# A nanobody against a bacterial UspA domain

A phenylalanine in a loop between helices is the most distinctive residue of this site on a bacterial UspA domain-containing protein. The structures and outcomes here are computed rather than measured, so any binding effect may be mistaken.

Target: MKMIILAISTTRQSPKTVEYALETAKAQGAKLLGLFIVDPSLPDGIFAKLTDIGFIGDKPSEHLHQSILKEYENRATKRLMEICEMSKAKGLECETIIREGEFLKECLDVIKEKKADMVILTRAKRSYLSRFLFGSAVSELMKYAPCPVKVVEEN

Starting nanobody: QVQLVESGGGSVQPGGSLRLSCVVSGYTVSELPLGWFRQVPGKGLEWVSGIIDRFDETYYADSVKGRFTISQDNAKNTVYLQMNSLKPEDTAMYYCAALHIDFDTVSFPEYWGKGTQVTVSS

Structure prediction before any mutation:
């Protein structure tokens, strides 16, 4: 059975990307793997903004750091479960994976581990991880991935 | 749309107490980071206190630590600032503010109340 990875790094709906992934998996008789890659530096970005605005003073706590990361992971899990429910409603097999780490490395590792036949990415210009995906990471993924990579634009 | 309405300001002598309230509508206070800010006329905006109830976190500026307490009543969709041992330098317009944390964009749309005046004088 073919395997299509939907690699996401946003908790937003990404409706164009999800629709494309479901239609592609259905057309190919493929299993869908929802992959969420959590950037462990995400709390630092949130801290910088909260500190800049003044809501937390100038010294964020380790407790807040862990709370933010845990909240993001919880949202990731919920998002993947929603996608998997949509897949099953369309008669598709679905698997979910969450990884913490550098996007390129973790994505390539999962592609190789699962022997993926295709990887679908979302691009949302205002996502925290979209800054990395607009840089060299997408080019490197396309260069080194052992399968086709499709990037779907979100508005 | 999120709206914030402050109340509880007034005049008090040094050493007195006031309790400010900020009623939030259009969203649930347990989902937003909230804070109190103040401004003396002719001066910049100064952060006073913050609360992120979802993470059980509260924060205070050094100038108010031990005197001010921020708290939240989720049933009333209200955040409070208990101000004790007030000093003349606490005289300011006090504003309630809220952030929506967008984890995907790391952006923080800000929502502000219109303020409530606190005056501490002999």
């Amino acid at each position: 059975m073919k395997m299509i990875i939907l690699a996401i790094s946003t908790t937003r709906q990404s409706p164009k990307t999800v629709e494309y992934a479901l239609e592609t998996a259905k057309a190919q008789g493929a299993k869908l793997l929802g992959l969420f890659i959590v950037d462990p530096s995400l709390p630092d970005g949130i801290f910088a903004k909260l500190t800049d605005i003044g809501f937390i003073g100038d010294k964020p706590s380790e407790h807040l750091h862990q709370s933010i990361l845990k909240e993001y992971e919880n949202r990731a899990t919920k998002r993947l479960m929603e996608i998997c429910e949509m897949s099953k409603a369309k008669g598709l097999e679905c698997e979910t994976i969450i990884r913490e780490g550098e996007f390129l490395k973790e994505c390539l590792d999962v592609i190789k581990e699962k022997k993926a036949d295709m990887v679908i990415l979302t691009r949302a210009k205002r996502s925290y991880l979209s800054r990395f995906l607009f840089g060299s990471a997408v080019s490197e993924l396309m260069k080194y991935a052992p399968c086709p990579v499709k990037v779907v634009e979100e508005n | 749309q999120v709206q914030l309405v402050e109340s509880g300001g007034g005049s008090v002598q040094p050493g007195g107490s006031l309790r400010l309230s900020c009623v939030v509508s259009g969203y649930t206070v347990s989902e937003l980071p909230l804070g109190w800010f103040r401004q003396v006329p002719g001066k910049g905006l100064e952060w006073v206190s913050g609360i992120i109830d979802r993470f059980d976190e509260t924060y205070y500026a050094d100038s108010v630590k031990g005197r001010f307490t921020i708290s939240q009543d989720n049933a009333k969709n209200t955040v409070y600032l208990q101000m004790n041992s007030l000093k003349p330098e606490d005289t300011a317009m006090y504003y309630c503010a809220a952030l929506h944390i967008d984890f995907d964009t790391v952006s923080f749309p800000e929502y502000w109340g219109k303020g409530t005046q606190v005056t501490v004088s002999s």

Numbering runs sequentially along each chain, without an antibody scheme. The loop phenylalanine is target F55, and the binder has its own F55 in CDR2. Each step changes the reference, the best design so far.

## R54S

Predicted binding under R54S is preserved. In CDR2, arginine forms a salt bridge with target E71, whereas serine holds no lasting contact. Binder I101 gains a backbone hydrogen bond to target R75, so the bridge may be dispensable or compensated. The reference stays.

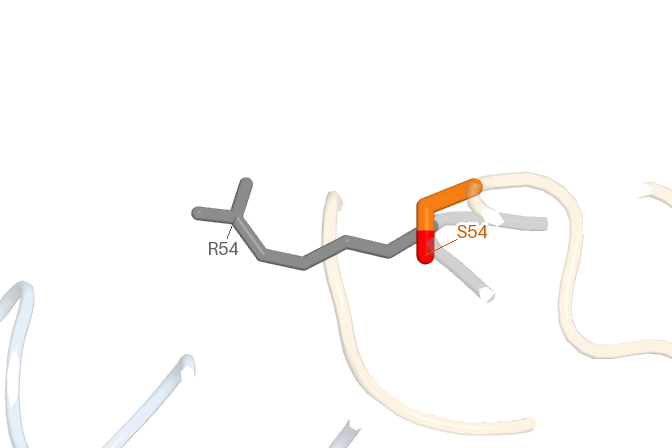
R54S, with the old binder laid onto the new pose and no target residue near enough to draw; close-ups show old side chains gray, new ones orange and target residues blue. Only one of the repeated predictions is pictured each time, with dashes for its possible hydrogen bonds; only those that persist from model to model count as bonds in the text.

## Y59T

There is reason to expect that Y59T weakens binding. The CDR2 tyrosine rests against target I56, and the variant cannot be placed reliably. Threonine is probably too short to replace the ring, so tyrosine stays.

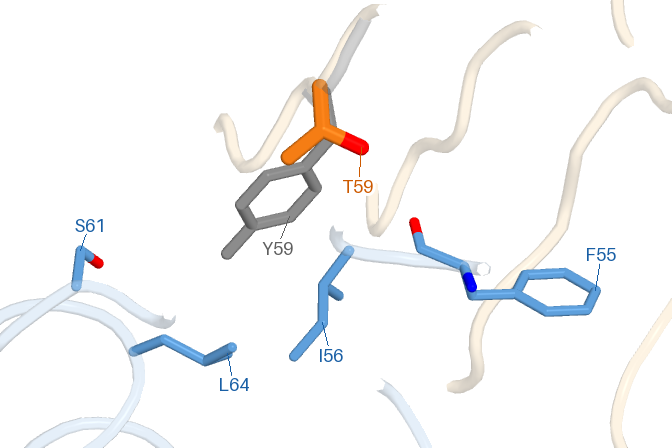
Y59T, laid onto the earlier pose, with target F55, I56, S61 and L64.

## F55V/D104K/F108Q

Consider F55V/D104K/F108Q: it is predicted to hurt binding. In the reference, binder F55 lies against target L64, S67, I68 and E71. In CDR3, D104 hydrogen-bonds to target T10, T11 and R12, while F108 covers target I46 and K49. Removing both rings and reversing the charge leaves no dependable pose. The causes cannot be separated, and nothing is kept.

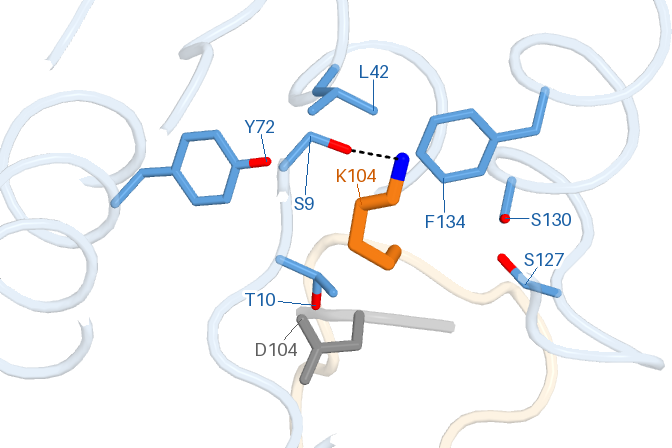
D104K with nearby target residues, including T10, Y72 and S127.

## E57N

The E57N variant is modelled as a worse binder than the reference. The CDR2 glutamate touches and hydrogen-bonds to target H63 and L64. With asparagine the pose is uncertain, perhaps because its shorter polar side chain offers less reach and packing surface. The change is dropped.

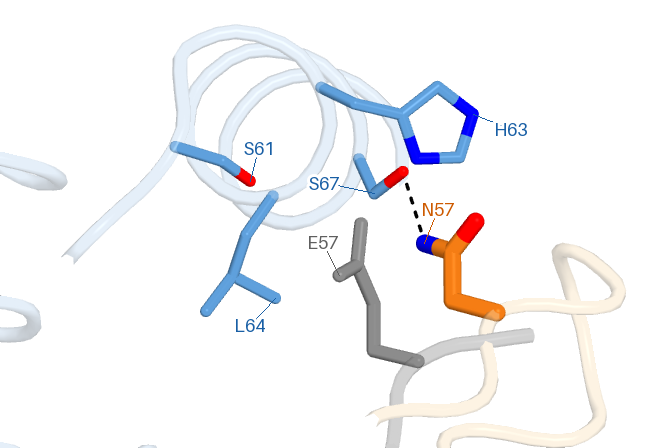
E57N with target S61, H63, L64 and S67.

## D104I

For D104I, computed affinity is lower. Aspartate accepts hydrogen bonds from the side chains and backbone of the target's T10–R12 loop, which isoleucine's side chain cannot do. No convincing pose emerges, suggesting that this loop needs a polar partner. Aspartate remains.

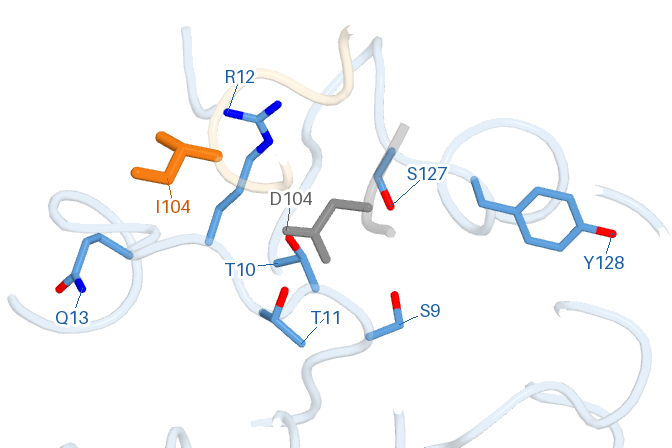
D104I, laid onto the earlier pose, with target residues including T10, T11, R12 and S127.

## E57L

The predicted effect of E57L is favorable. Leucine gives up glutamate's hydrogen bonds but still sits against target H63 and L64. Target K49 also gains contact with binder L99 and a salt bridge with binder E110. Taken with E57N, this suggests that nonpolar surface matters more here than hydrogen bonding. E57L enters the reference.

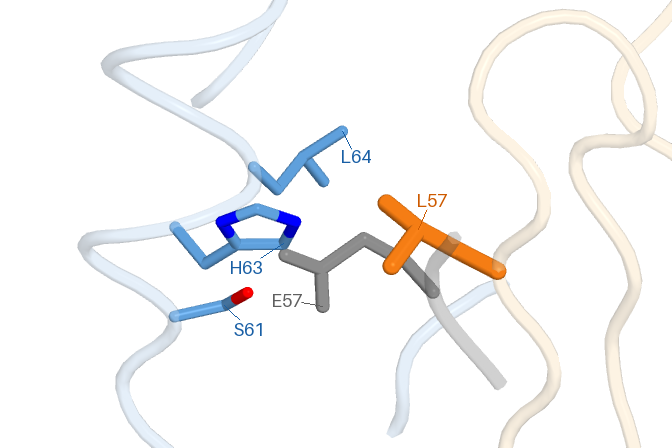
E57L with target S61, H63 and L64.

## R54A/D104E/F108L

Modelled binding under R54A/D104E/F108L is impaired. Alanine loses the bridge to target E71, along with an unfavorable proximity to target R75. Glutamate touches target T11 and R12 but lacks aspartate's hydrogen bonds, and leucine still meets target I46 and K49. The lost hydrogen bonds are a plausible cause, though no change is isolated. The set is discarded.

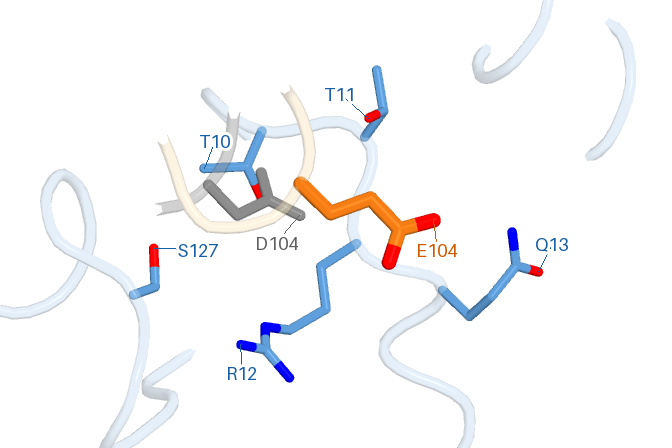
D104E with target T10, T11, R12, Q13 and S127.

## A97I

A97I can be expected to strengthen binding. At the base of CDR3, alanine touches target F55, yet isoleucine has no persistent target contact. Binder I52 moves from target L64 to F55, while binder F37 and P33 lose contact with target F55 and L50, respectively. Binder V106 gains target I46, and binder F103 gains a backbone hydrogen bond to target Y72. The benefit may come indirectly, through how the loops sit. A97I is carried forward.

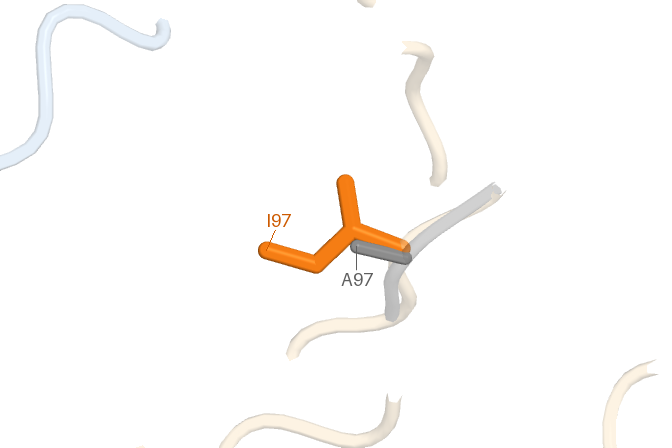
A97I, with the old binder laid onto the new pose and no target residue within drawing range.

## I51W

Next is I51W, which leaves predicted binding about the same. Both side chains at this CDR2 position only graze target F55. Contact with that ring passes from binder I52 to I97, apparently an even trade. The reference is unchanged.

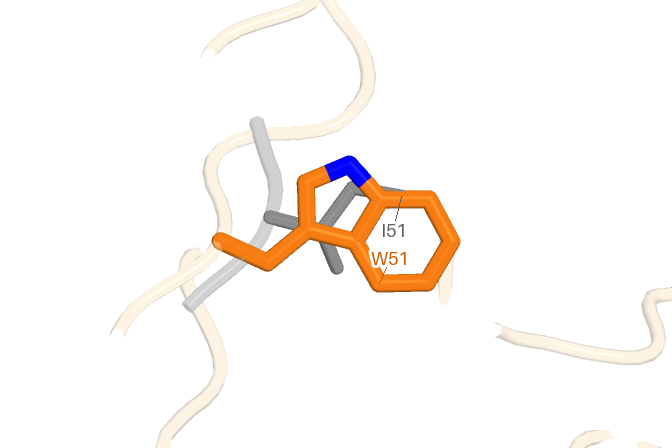
I51W, with no target residue close enough to show.

## L34M/I51T/P109R

The L34M/I51T/P109R variant is predicted to bind better than the reference. Binder positions 34 in CDR1 and 51 in CDR2 merely brush target F55 before and after, and 109 in CDR3 has no stable contact either way. Binder I52 loses its contact with target F55. These contacts do not explain the gain, and no single change can take credit. All three are kept.

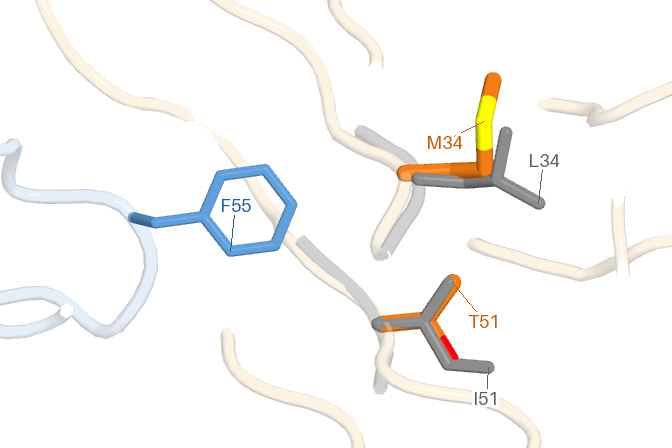
L34M and I51T with target F55.

## F108W

With F108W, expected affinity falls. Phenylalanine now spans target I46, K49, L50 and I53, but tryptophan retains only K49 and I53. Binder V106 also loses target Y128. The larger ring seems to fit this largely hydrophobic helix face less well, so phenylalanine stays.

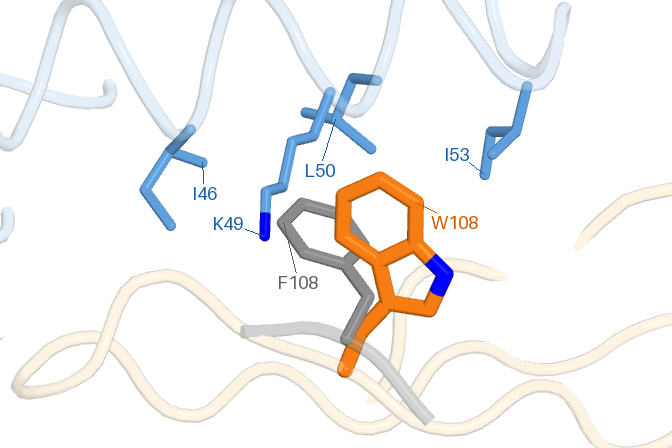
F108W with target I46, K49, L50 and I53.

## P33K

The computed effect of P33K is strongly detrimental. Lysine still touches target F55 from CDR1, as proline does, but binder F108 loses target I46. That small difference hardly explains the size of the drop. A charge beside the hydrophobic ring, or the loss of proline's rigidity, may be costly. Proline is retained.

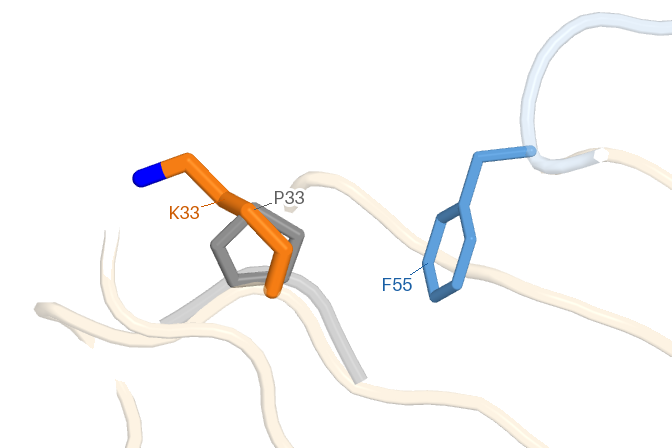
P33K with target F55.

## V106W

Predicted binding under V106W is severely impaired. The CDR3 valine fits against target G45, I46 and Y128. Tryptophan leaves G45 and extends to target L42, P43, I68 and Y72. Meanwhile, binder F103 loses target I46 and its hydrogen bond to Y72, and binder W47 loses its hydrogen bond to the target F55 backbone. The extra bulk probably displaces these neighbors, and the change is dropped.

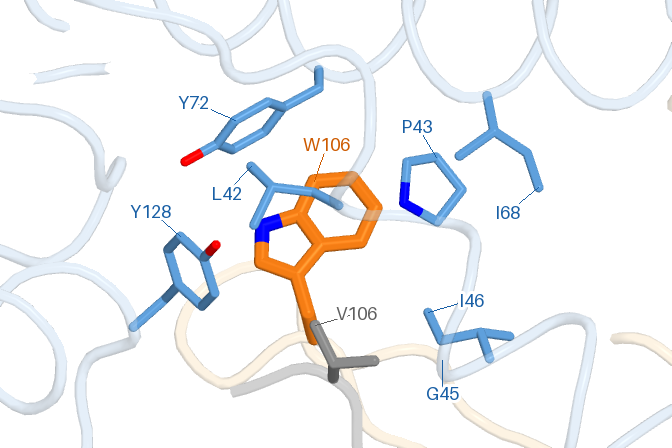
V106W with target residues including G45, I46, Y72 and Y128.

## M34V

M34V is expected to make binding neither stronger nor weaker. Valine, like methionine, scarcely reaches target F55, which suggests room for either hydrophobic side chain. Methionine stays.

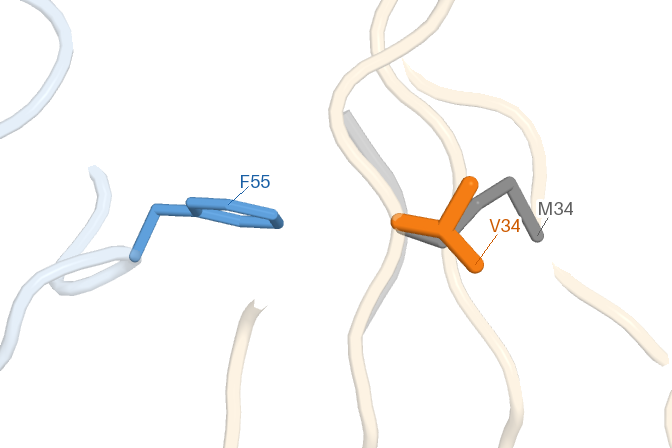
M34V with target F55.

## I97P

Take I97P: it makes little difference to modelled binding. Proline sits against target F55, which isoleucine only skims. Binder F37 regains that ring and I101 meets target L50. However, binder P33 loses target F55, W47 loses target G54, and D104 loses its hydrogen bond to target T10. The gains and losses seem to cancel, and isoleucine stays.

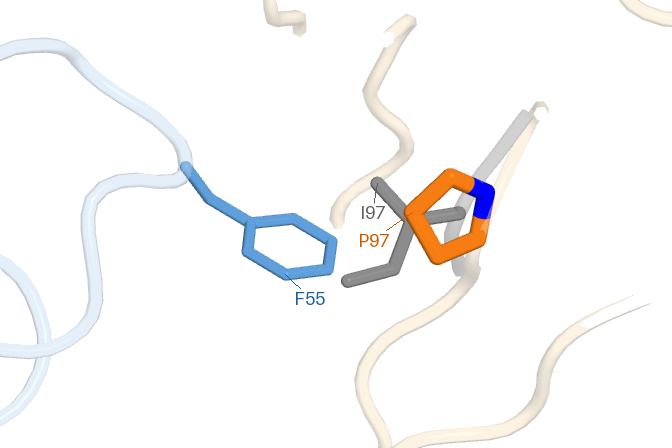
I97P with target F55.

## F55W/D102E/F103I

The F55W/D102E/F103I variant is predicted to bind far worse than the reference. Beforehand, binder F55 lies along the target helix from L64 to E71, and D102 only grazes target R12. Binder F103 contacts target I46, E71, Y72 and R75. The variant has no trustworthy pose. Altering both rings may spoil the fit, but individual effects are unknown, and none of the changes is kept.

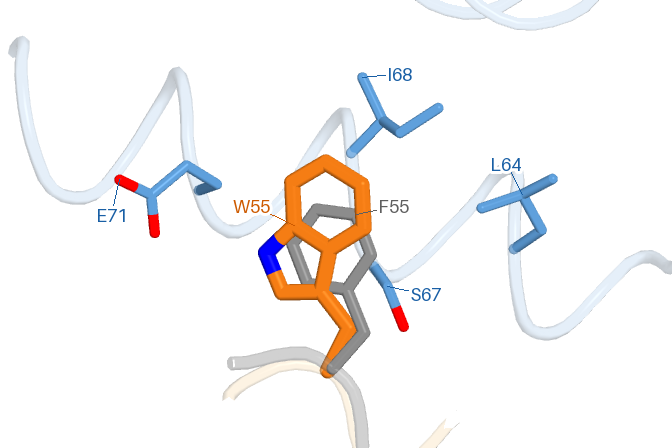
F55W with target L64, S67, I68 and E71.

## The resulting design

The best design carries L34M/I51T/E57L/A97I/P109R. It is predicted to bind far better than the start, with moderate confidence in its interface.

Final nanobody: QVQLVESGGGSVQPGGSLRLSCVVSGYTVSELPMGWFRQVPGKGLEWVSGTIDRFDLTYYADSVKGRFTISQDNAKNTVYLQMNSLKPEDTAMYYCIALHIDFDTVSFREYWGKGTQVTVSS

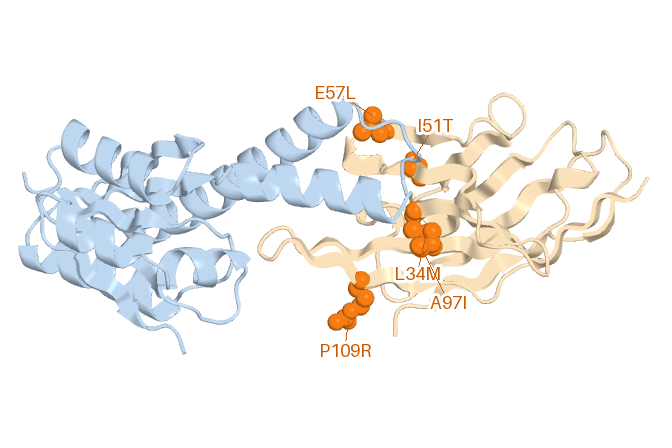
The final complex, with the target pale blue, the binder pale orange and side chains that differ from the start as orange spheres.

## What this target wants

The predictions favor a mostly hydrophobic surface with a polar anchor. Binder P33, W47 and L99 surround target F55, and binder Y59 covers the neighboring I56. Leucine at binder 57 suits target H63 and L64. In CDR3, compact V106 and the F108 ring fit the helix around target I46, while D104 supplies hydrogen bonds to target T10 and T11. Binder F55 and F103 cover the helix running from target L64 to R75 and are sensible to keep, although neither is changed alone.

Binder positions 34, 51, 54 and 97 appear more tolerant, and changes with little direct contact can still improve predicted binding. The models argue against tryptophan at binder 106 or 108, lysine at 33, short polar side chains at 57 or 59, and replacing the aspartate at 104 with a hydrophobic residue.